Researcher: The target is a bacterial glutathione peroxidase, and the binder is a 65-residue minibinder.

Target sequence: MRLLALLTGLFLMATNTVSAETPETKPGDNAYDFSFTTLVGHHPLPLSSFRGKVLIIVNTASKCGFTPQYAALEKLYEQYKDRGLVILGVPANDFGSQEPGTEQEIANFCQLNFGVSFPMTAKEVVSGKNAHPFYLWAKKKLGFGSAPKWNFHKYIINRKGELVTYFYSTTSPESKRFVKAVENALNEPA

Starting binder: NNVDVRFLRGRVADELRRHPGNAEVRRLARRVERILRRAERVDDPDEREDLSDEAMGLWVRMLEA

Where do they meet?

Modeller: Binder helix 1 lies against target Phe66, Trp150 and Thr170. Helix 3 runs from target Phe144 and Lys149, past Tyr168, to a polar stretch between Thr170 and Arg177. All structures and changes in binding here are computed, not measured.

Researcher: The first round changes binder glutamate 49 to alanine and methionine 56 to glycine. Glu49 touches target Thr171 and hydrogen-bonds to Ser175 and the Ser172 backbone; Met56 rests on target Tyr168 and Thr170. In which direction does this push binding?

Modeller: Sharply downward, in the prediction, with no reliable bound structure. Both side chains are cut back and glycine may loosen the helix, so either could be responsible. The start remains the parent, the best design so far, on which each round builds.

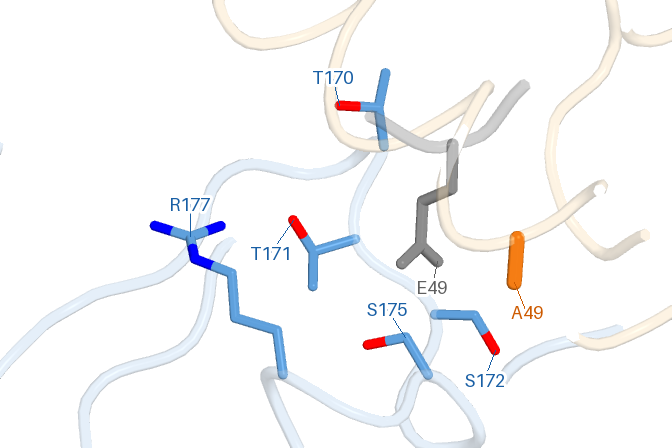
Glutamate 49 to alanine, with the old side chain gray, the new one orange, and target residues including Thr171, Ser172 and Ser175 blue. Dashes in these pictures mark polar contacts in a single prediction; the text follows the consensus of the predictions, so the two can differ.

Researcher: Next, phenylalanine 7 to aspartate and serine 52 to glutamine. Phe7 sits against target Phe66 and Trp150, and Ser52 against target Thr170. Gain, loss, or wash?

Modeller: A large predicted loss, and the binder's placement becomes uncertain. A carboxylate probably suits those aromatic rings poorly, though glutamine could also crowd Thr170.

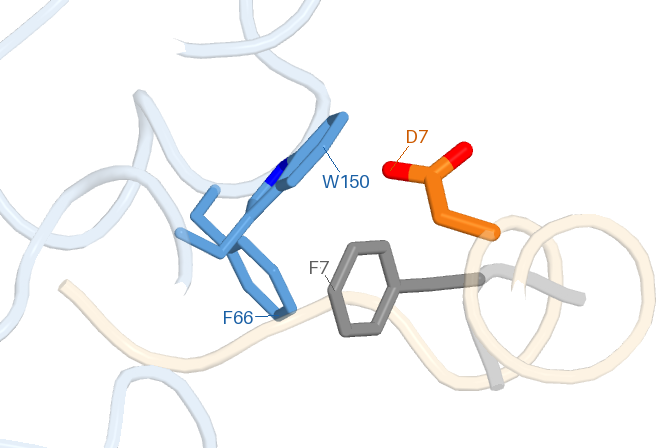
Phenylalanine 7 to aspartate, overlaid on the parent's pose beside target Phe66 and Trp150.

Researcher: Take glutamate 49 to arginine, aspartate 53 to glutamate and glutamate 64 to tyrosine. Glu49 holds the target's serines, Asp53 hydrogen-bonds to target Thr170 and Thr171 and pairs with Arg177, and Glu64 touches target Phe144. Would ordering this give me a better binder?

Modeller: No, a much worse one is expected, with no convincing complex. Arginine near target Arg177 may be repelled, and a longer acid at 53 may overshoot its partners.

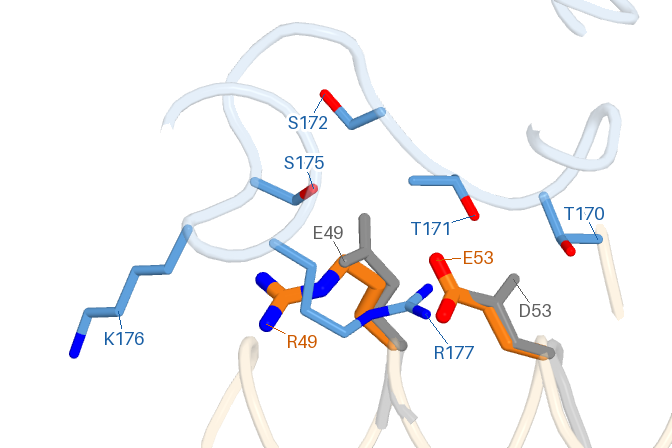
Aspartate 53 to glutamate and glutamate 49 to arginine, overlaid on the parent's pose near target Thr170, Thr171 and Arg177.

Researcher: What does methionine 56 to phenylalanine, over target Tyr168 and Thr170, do to binding?

Modeller: It strengthens predicted binding. The ring keeps both contacts and adds target Lys149 and Ser169, probably because a broad, rigid side chain covers this surface more fully. This becomes the parent.

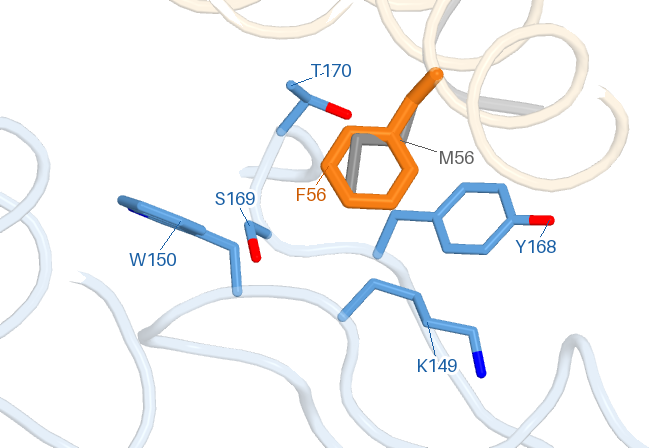
Methionine 56 to phenylalanine among target Lys149, Tyr168, Ser169 and Thr170.

Researcher: Now glutamate 49 to phenylalanine, aspartate 53 to glycine and glutamate 64 to glutamine. The first two acids bond to the target's polar stretch, and the third meets its Phe144. Which way does binding move?

Modeller: Far downward, as modelled, without a dependable docking position. Stripping hydrogen-bonding groups from both 49 and 53 is a plausible cause.

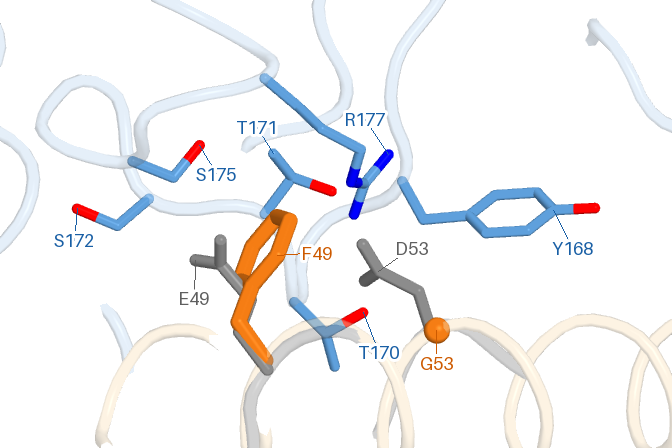
Glutamate 49 to phenylalanine and aspartate 53 to glycine, superimposed on the parent's pose near target Thr171, Ser175 and Arg177.

Researcher: Quick sanity check on arginine 11 to leucine, where the arginine lies against target Trp150: gain, loss, or wash?

Modeller: A heavy computed loss. Leucine still reaches Trp150, but binder Asp4 loses target Thr170. Arginine may offer the ring a cation–π attraction that hydrophobic contact alone cannot replace.

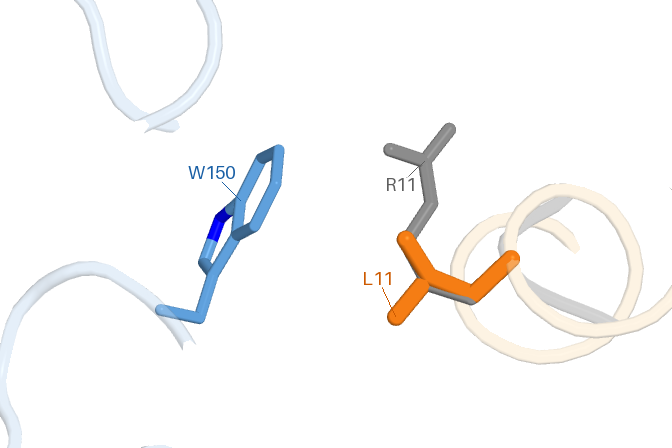
Arginine 11 to leucine beside target Trp150.

Researcher: Consider phenylalanine 56 to isoleucine, replacing the ring on target Lys149, Tyr168, Ser169 and Thr170. Would that give me a better binder?

Modeller: No, a far worse one by prediction, with no settled placement. Isoleucine is hydrophobic too, but its shorter, branched shape probably cannot span the patch.

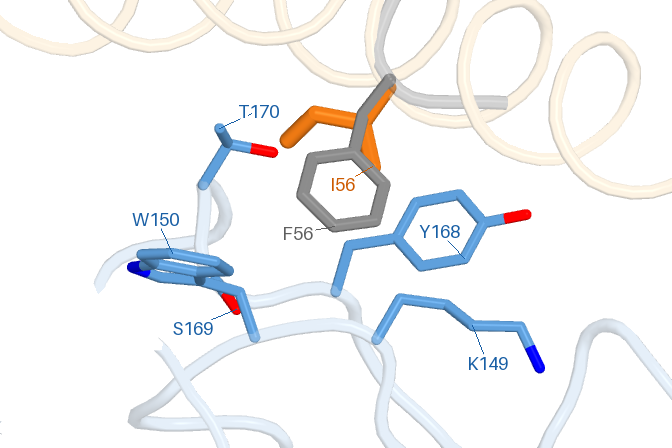
Phenylalanine 56 to isoleucine, overlaid on the parent's pose by target Lys149, Tyr168 and Thr170.

Researcher: Next come phenylalanine 7 to isoleucine and aspartate 46 to leucine. Phe7 meets target Phe66 and Trp150, while Asp46 forms a salt bridge with target Lys176. What happens to binding?

Modeller: It weakens greatly in the model, and no trustworthy complex emerges. The missing ring, the missing charge pair or both could explain it.

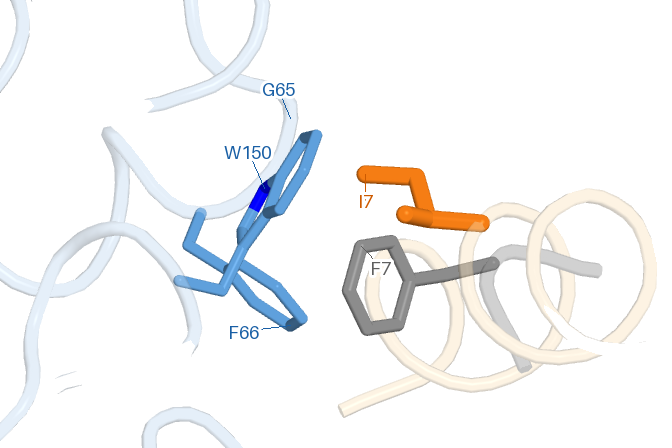
Phenylalanine 7 to isoleucine, superimposed on the parent's pose near target Gly65, Phe66 and Trp150.

Researcher: Then phenylalanine 56 to methionine with leucine 63 to methionine. Phe56 covers the patch around target Tyr168, and Leu63 touches target Phe144 and Lys149. In which direction do they push binding?

Modeller: Steeply downward, the prediction says. Met56 loses target Lys149 and Ser169, and Met63 loses target Phe144, although binder Glu49 gains a salt bridge to target Arg177. Undoing the earlier gain at 56 probably contributes.

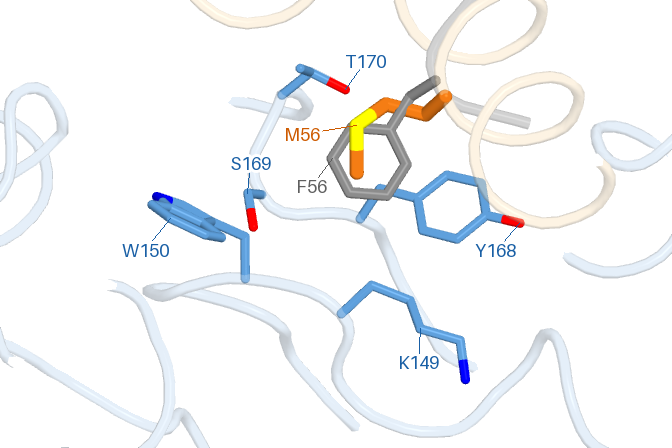
Phenylalanine 56 to methionine beside target Lys149, Tyr168, Ser169 and Thr170.

Researcher: How about glutamate 49 to leucine and glutamate 64 to glutamine? One acid bonds to target Ser172 and Ser175, the other touches target Phe144. Gain, loss, or wash?

Modeller: A large modelled loss. Gln64 keeps its contact, and Leu49 leans on target Thr171 and Arg177 without the serine bonds. Binder Asp53 also loses its hydrogen bond to target Thr170, so leucine may disturb the polar network, though its effect isn't isolated.

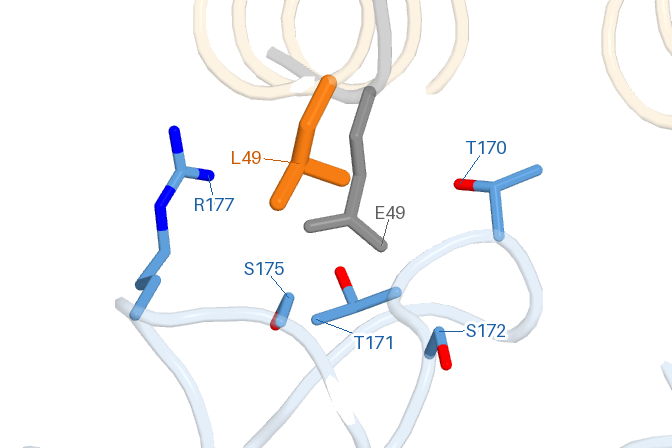
Glutamate 49 to leucine near target Thr171, Ser175 and Arg177.

Researcher: This round has asparagine 2 to aspartate, glutamate 49 to threonine and glutamate 64 to aspartate. Asn2 has no lasting target contact, Glu49 bonds to the target's serines, and Glu64 meets its Phe144. Would ordering this improve on the parent?

Modeller: Yes, a better binder is predicted, and all three substitutions carry forward. Thr49 fits against target Thr171 and Ser175, and Asp64 keeps Phe144. Binder Val3 now touches target Gly65, binder Asp53 nestles against Thr171, and binder Asp46 trades its salt bridge with target Lys176 for a backbone hydrogen bond. Small, polar threonine may allow closer seating, but no single substitution can take the credit.

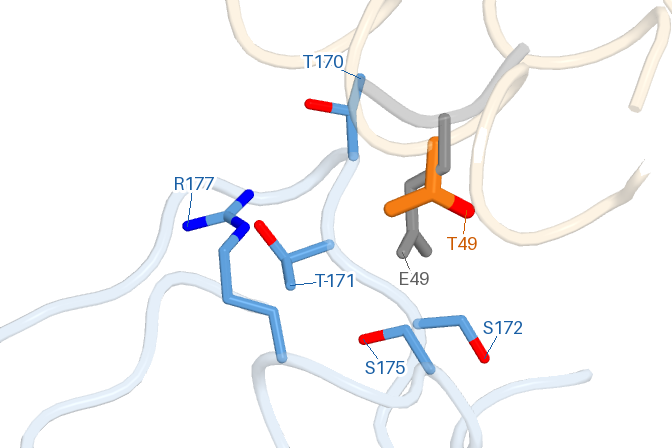
Glutamate 49 to threonine near target Thr171, Ser172 and Ser175.

Researcher: What does arginine 11 to glutamate, at the contact with target Trp150, do to binding?

Modeller: It weakens computed binding severely. Glutamate only grazes the ring. Together with the leucine result, that suggests Trp150 prefers a long, positively charged neighbour.

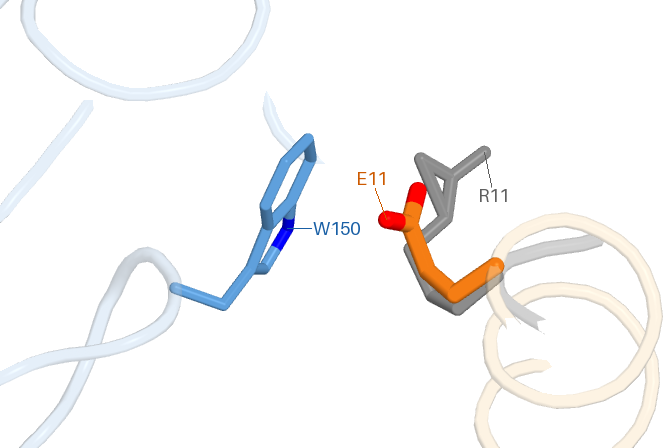
Arginine 11 to glutamate beside target Trp150.

Researcher: And phenylalanine 7 to tyrosine, against target Phe66 and Trp150? Which way does that push binding?

Modeller: Strongly downward, by prediction. Tyrosine keeps both partners and binder Leu63 picks up target Phe144, but binder Arg11 loses Trp150. Accommodating the hydroxyl may displace that arginine.

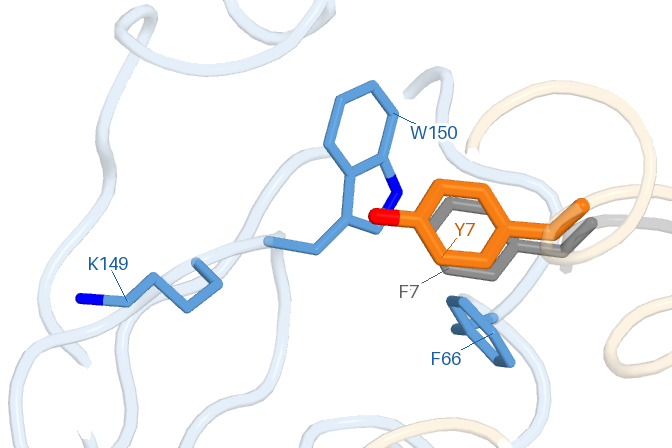
Phenylalanine 7 to tyrosine among target Phe66, Lys149 and Trp150.

Researcher: Now phenylalanine 56 to serine, glycine 57 to tryptophan and aspartate 64 to tryptophan. Phe56 covers target Tyr168 and its neighbours, Gly57 just brushes that tyrosine, and Asp64 meets target Phe144. Gain, loss, or wash?

Modeller: A major predicted loss, leaving the bound arrangement unresolved. Serine probably leaves the patch uncovered, and the tryptophans may add bulk that doesn't fit.

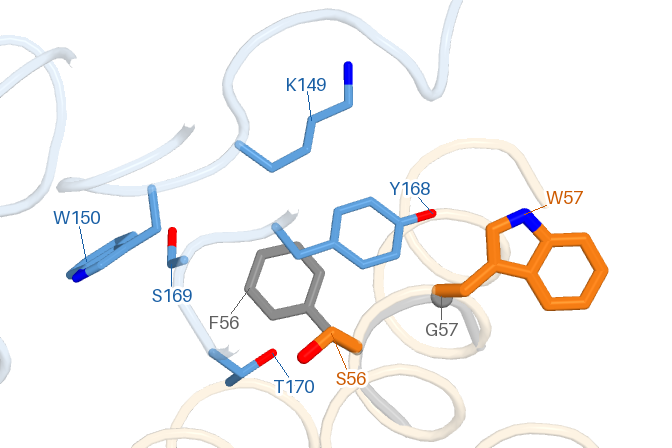
Phenylalanine 56 to serine and glycine 57 to tryptophan, overlaid on the parent's pose near target Lys149, Tyr168 and Thr170.

Researcher: Take aspartate 4 to alanine, phenylalanine 7 to alanine and valine 12 to alanine. Asp4 touches target Thr170, Phe7 touches target Phe66 and Trp150, and Val12 has no stable target partner. Would I get a better binder?

Modeller: No, a worse one is expected. Ala4 now meets Phe66, while Ala7 makes no consistent contact. Losing the ring is the likeliest cost, though the contacts don't explain why this drop is milder than with tyrosine.

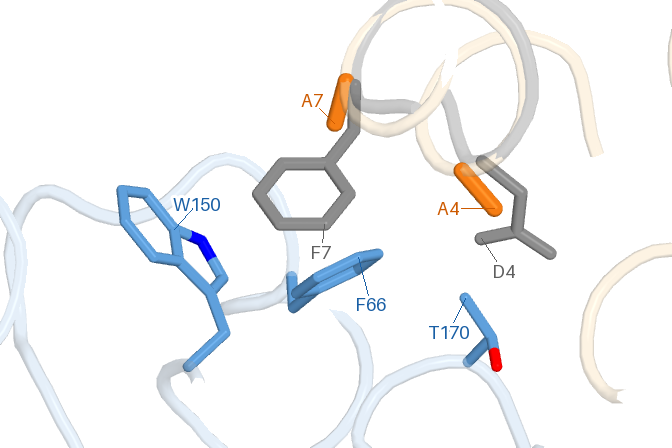
Aspartate 4 to alanine and phenylalanine 7 to alanine near target Phe66, Trp150 and Thr170.

Researcher: Next, aspartate 4 to alanine with glycine 10 to glutamate. Asp4 rests on target Thr170, and Gly10 has no regular target contact. What does the pair do to binding?

Modeller: It strengthens modelled binding, giving a new parent. Ala4 keeps Thr170 and Glu10 gains no partner, so the contacts don't explain it. Both new residues favor helices more than the old ones, which may steady helix 1.

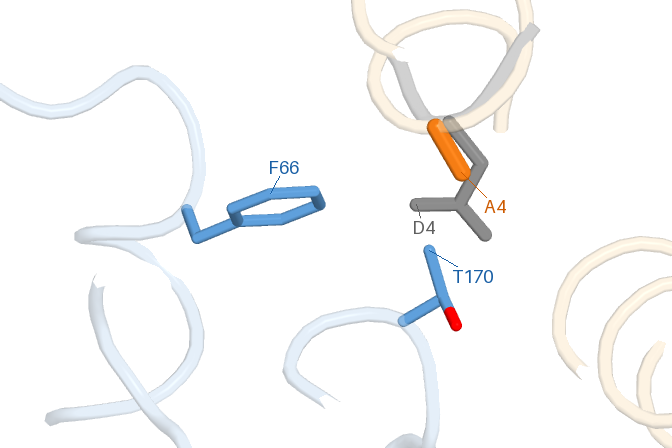
Aspartate 4 to alanine near target Phe66 and Thr170.

Researcher: In which direction does leucine 8 to tyrosine push binding? The leucine only skims target Thr170.

Modeller: Far downward, as computed, with no credible docked structure. The larger ring may crowd the interface or upset the binder's own packing.

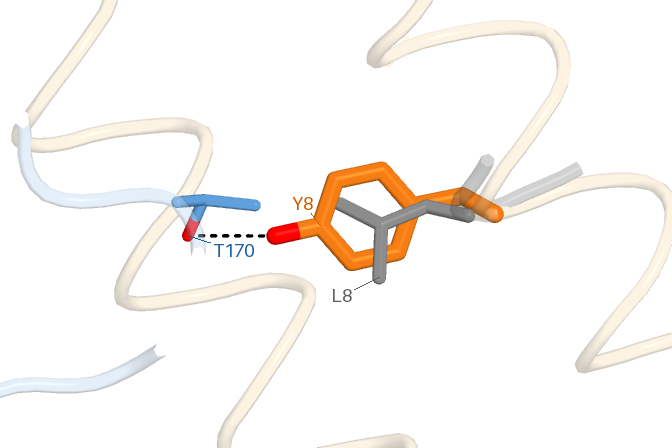
Leucine 8 to tyrosine beside target Thr170.

Researcher: Which design comes out best overall?

Modeller: The current parent, predicted to bind far better than the start, with a confidently modelled interface. Its substitutions give it Asp2, Ala4, Glu10, Thr49, Phe56 and Asp64.

Final binder: NDVAVRFLRERVADELRRHPGNAEVRRLARRVERILRRAERVDDPDERTDLSDEAFGLWVRMLDA

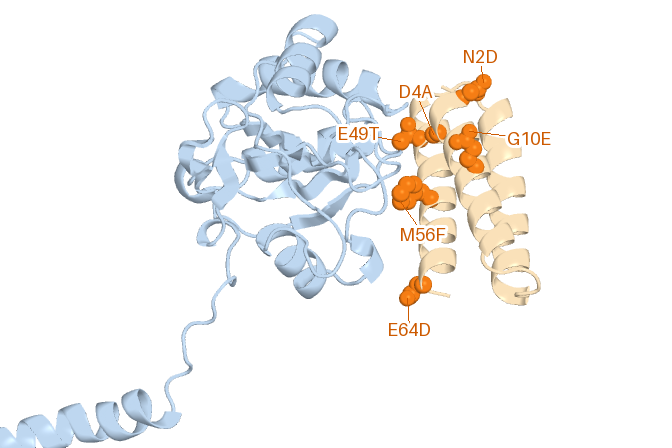
The whole final complex, with the target pale blue, the binder pale orange and side chains that differ from the start as orange spheres.

Researcher: So what does this target want from a binder?

Modeller: The predictions favor phenylalanine at binder position 56, spread over target Lys149 and Tyr168 through Thr170. On helix 1 they favor Phe7 against target Phe66 and Trp150, with Arg11 beside that tryptophan. Single substitutions support all three choices.

At the target's polar stretch, the favored design keeps Asp53 bonded to target Thr170, Thr171 and Arg177, Asp50 paired with that arginine, and Asp46 at target Lys176. Small, polar Thr49 and compact Ala4 fit well, though the evidence comes from combined substitutions. Binder Trp59, Val60 and Leu63 supply hydrophobic cover around target Phe144 and Lys149.

The predictions argue against smaller or branched residues at 56, even an added hydroxyl at 7, leucine or glutamate at 11, and tyrosine at 8. Less directly, they discourage bulky hydrophobic or positive residues at 49 and replacing the aspartate at 53.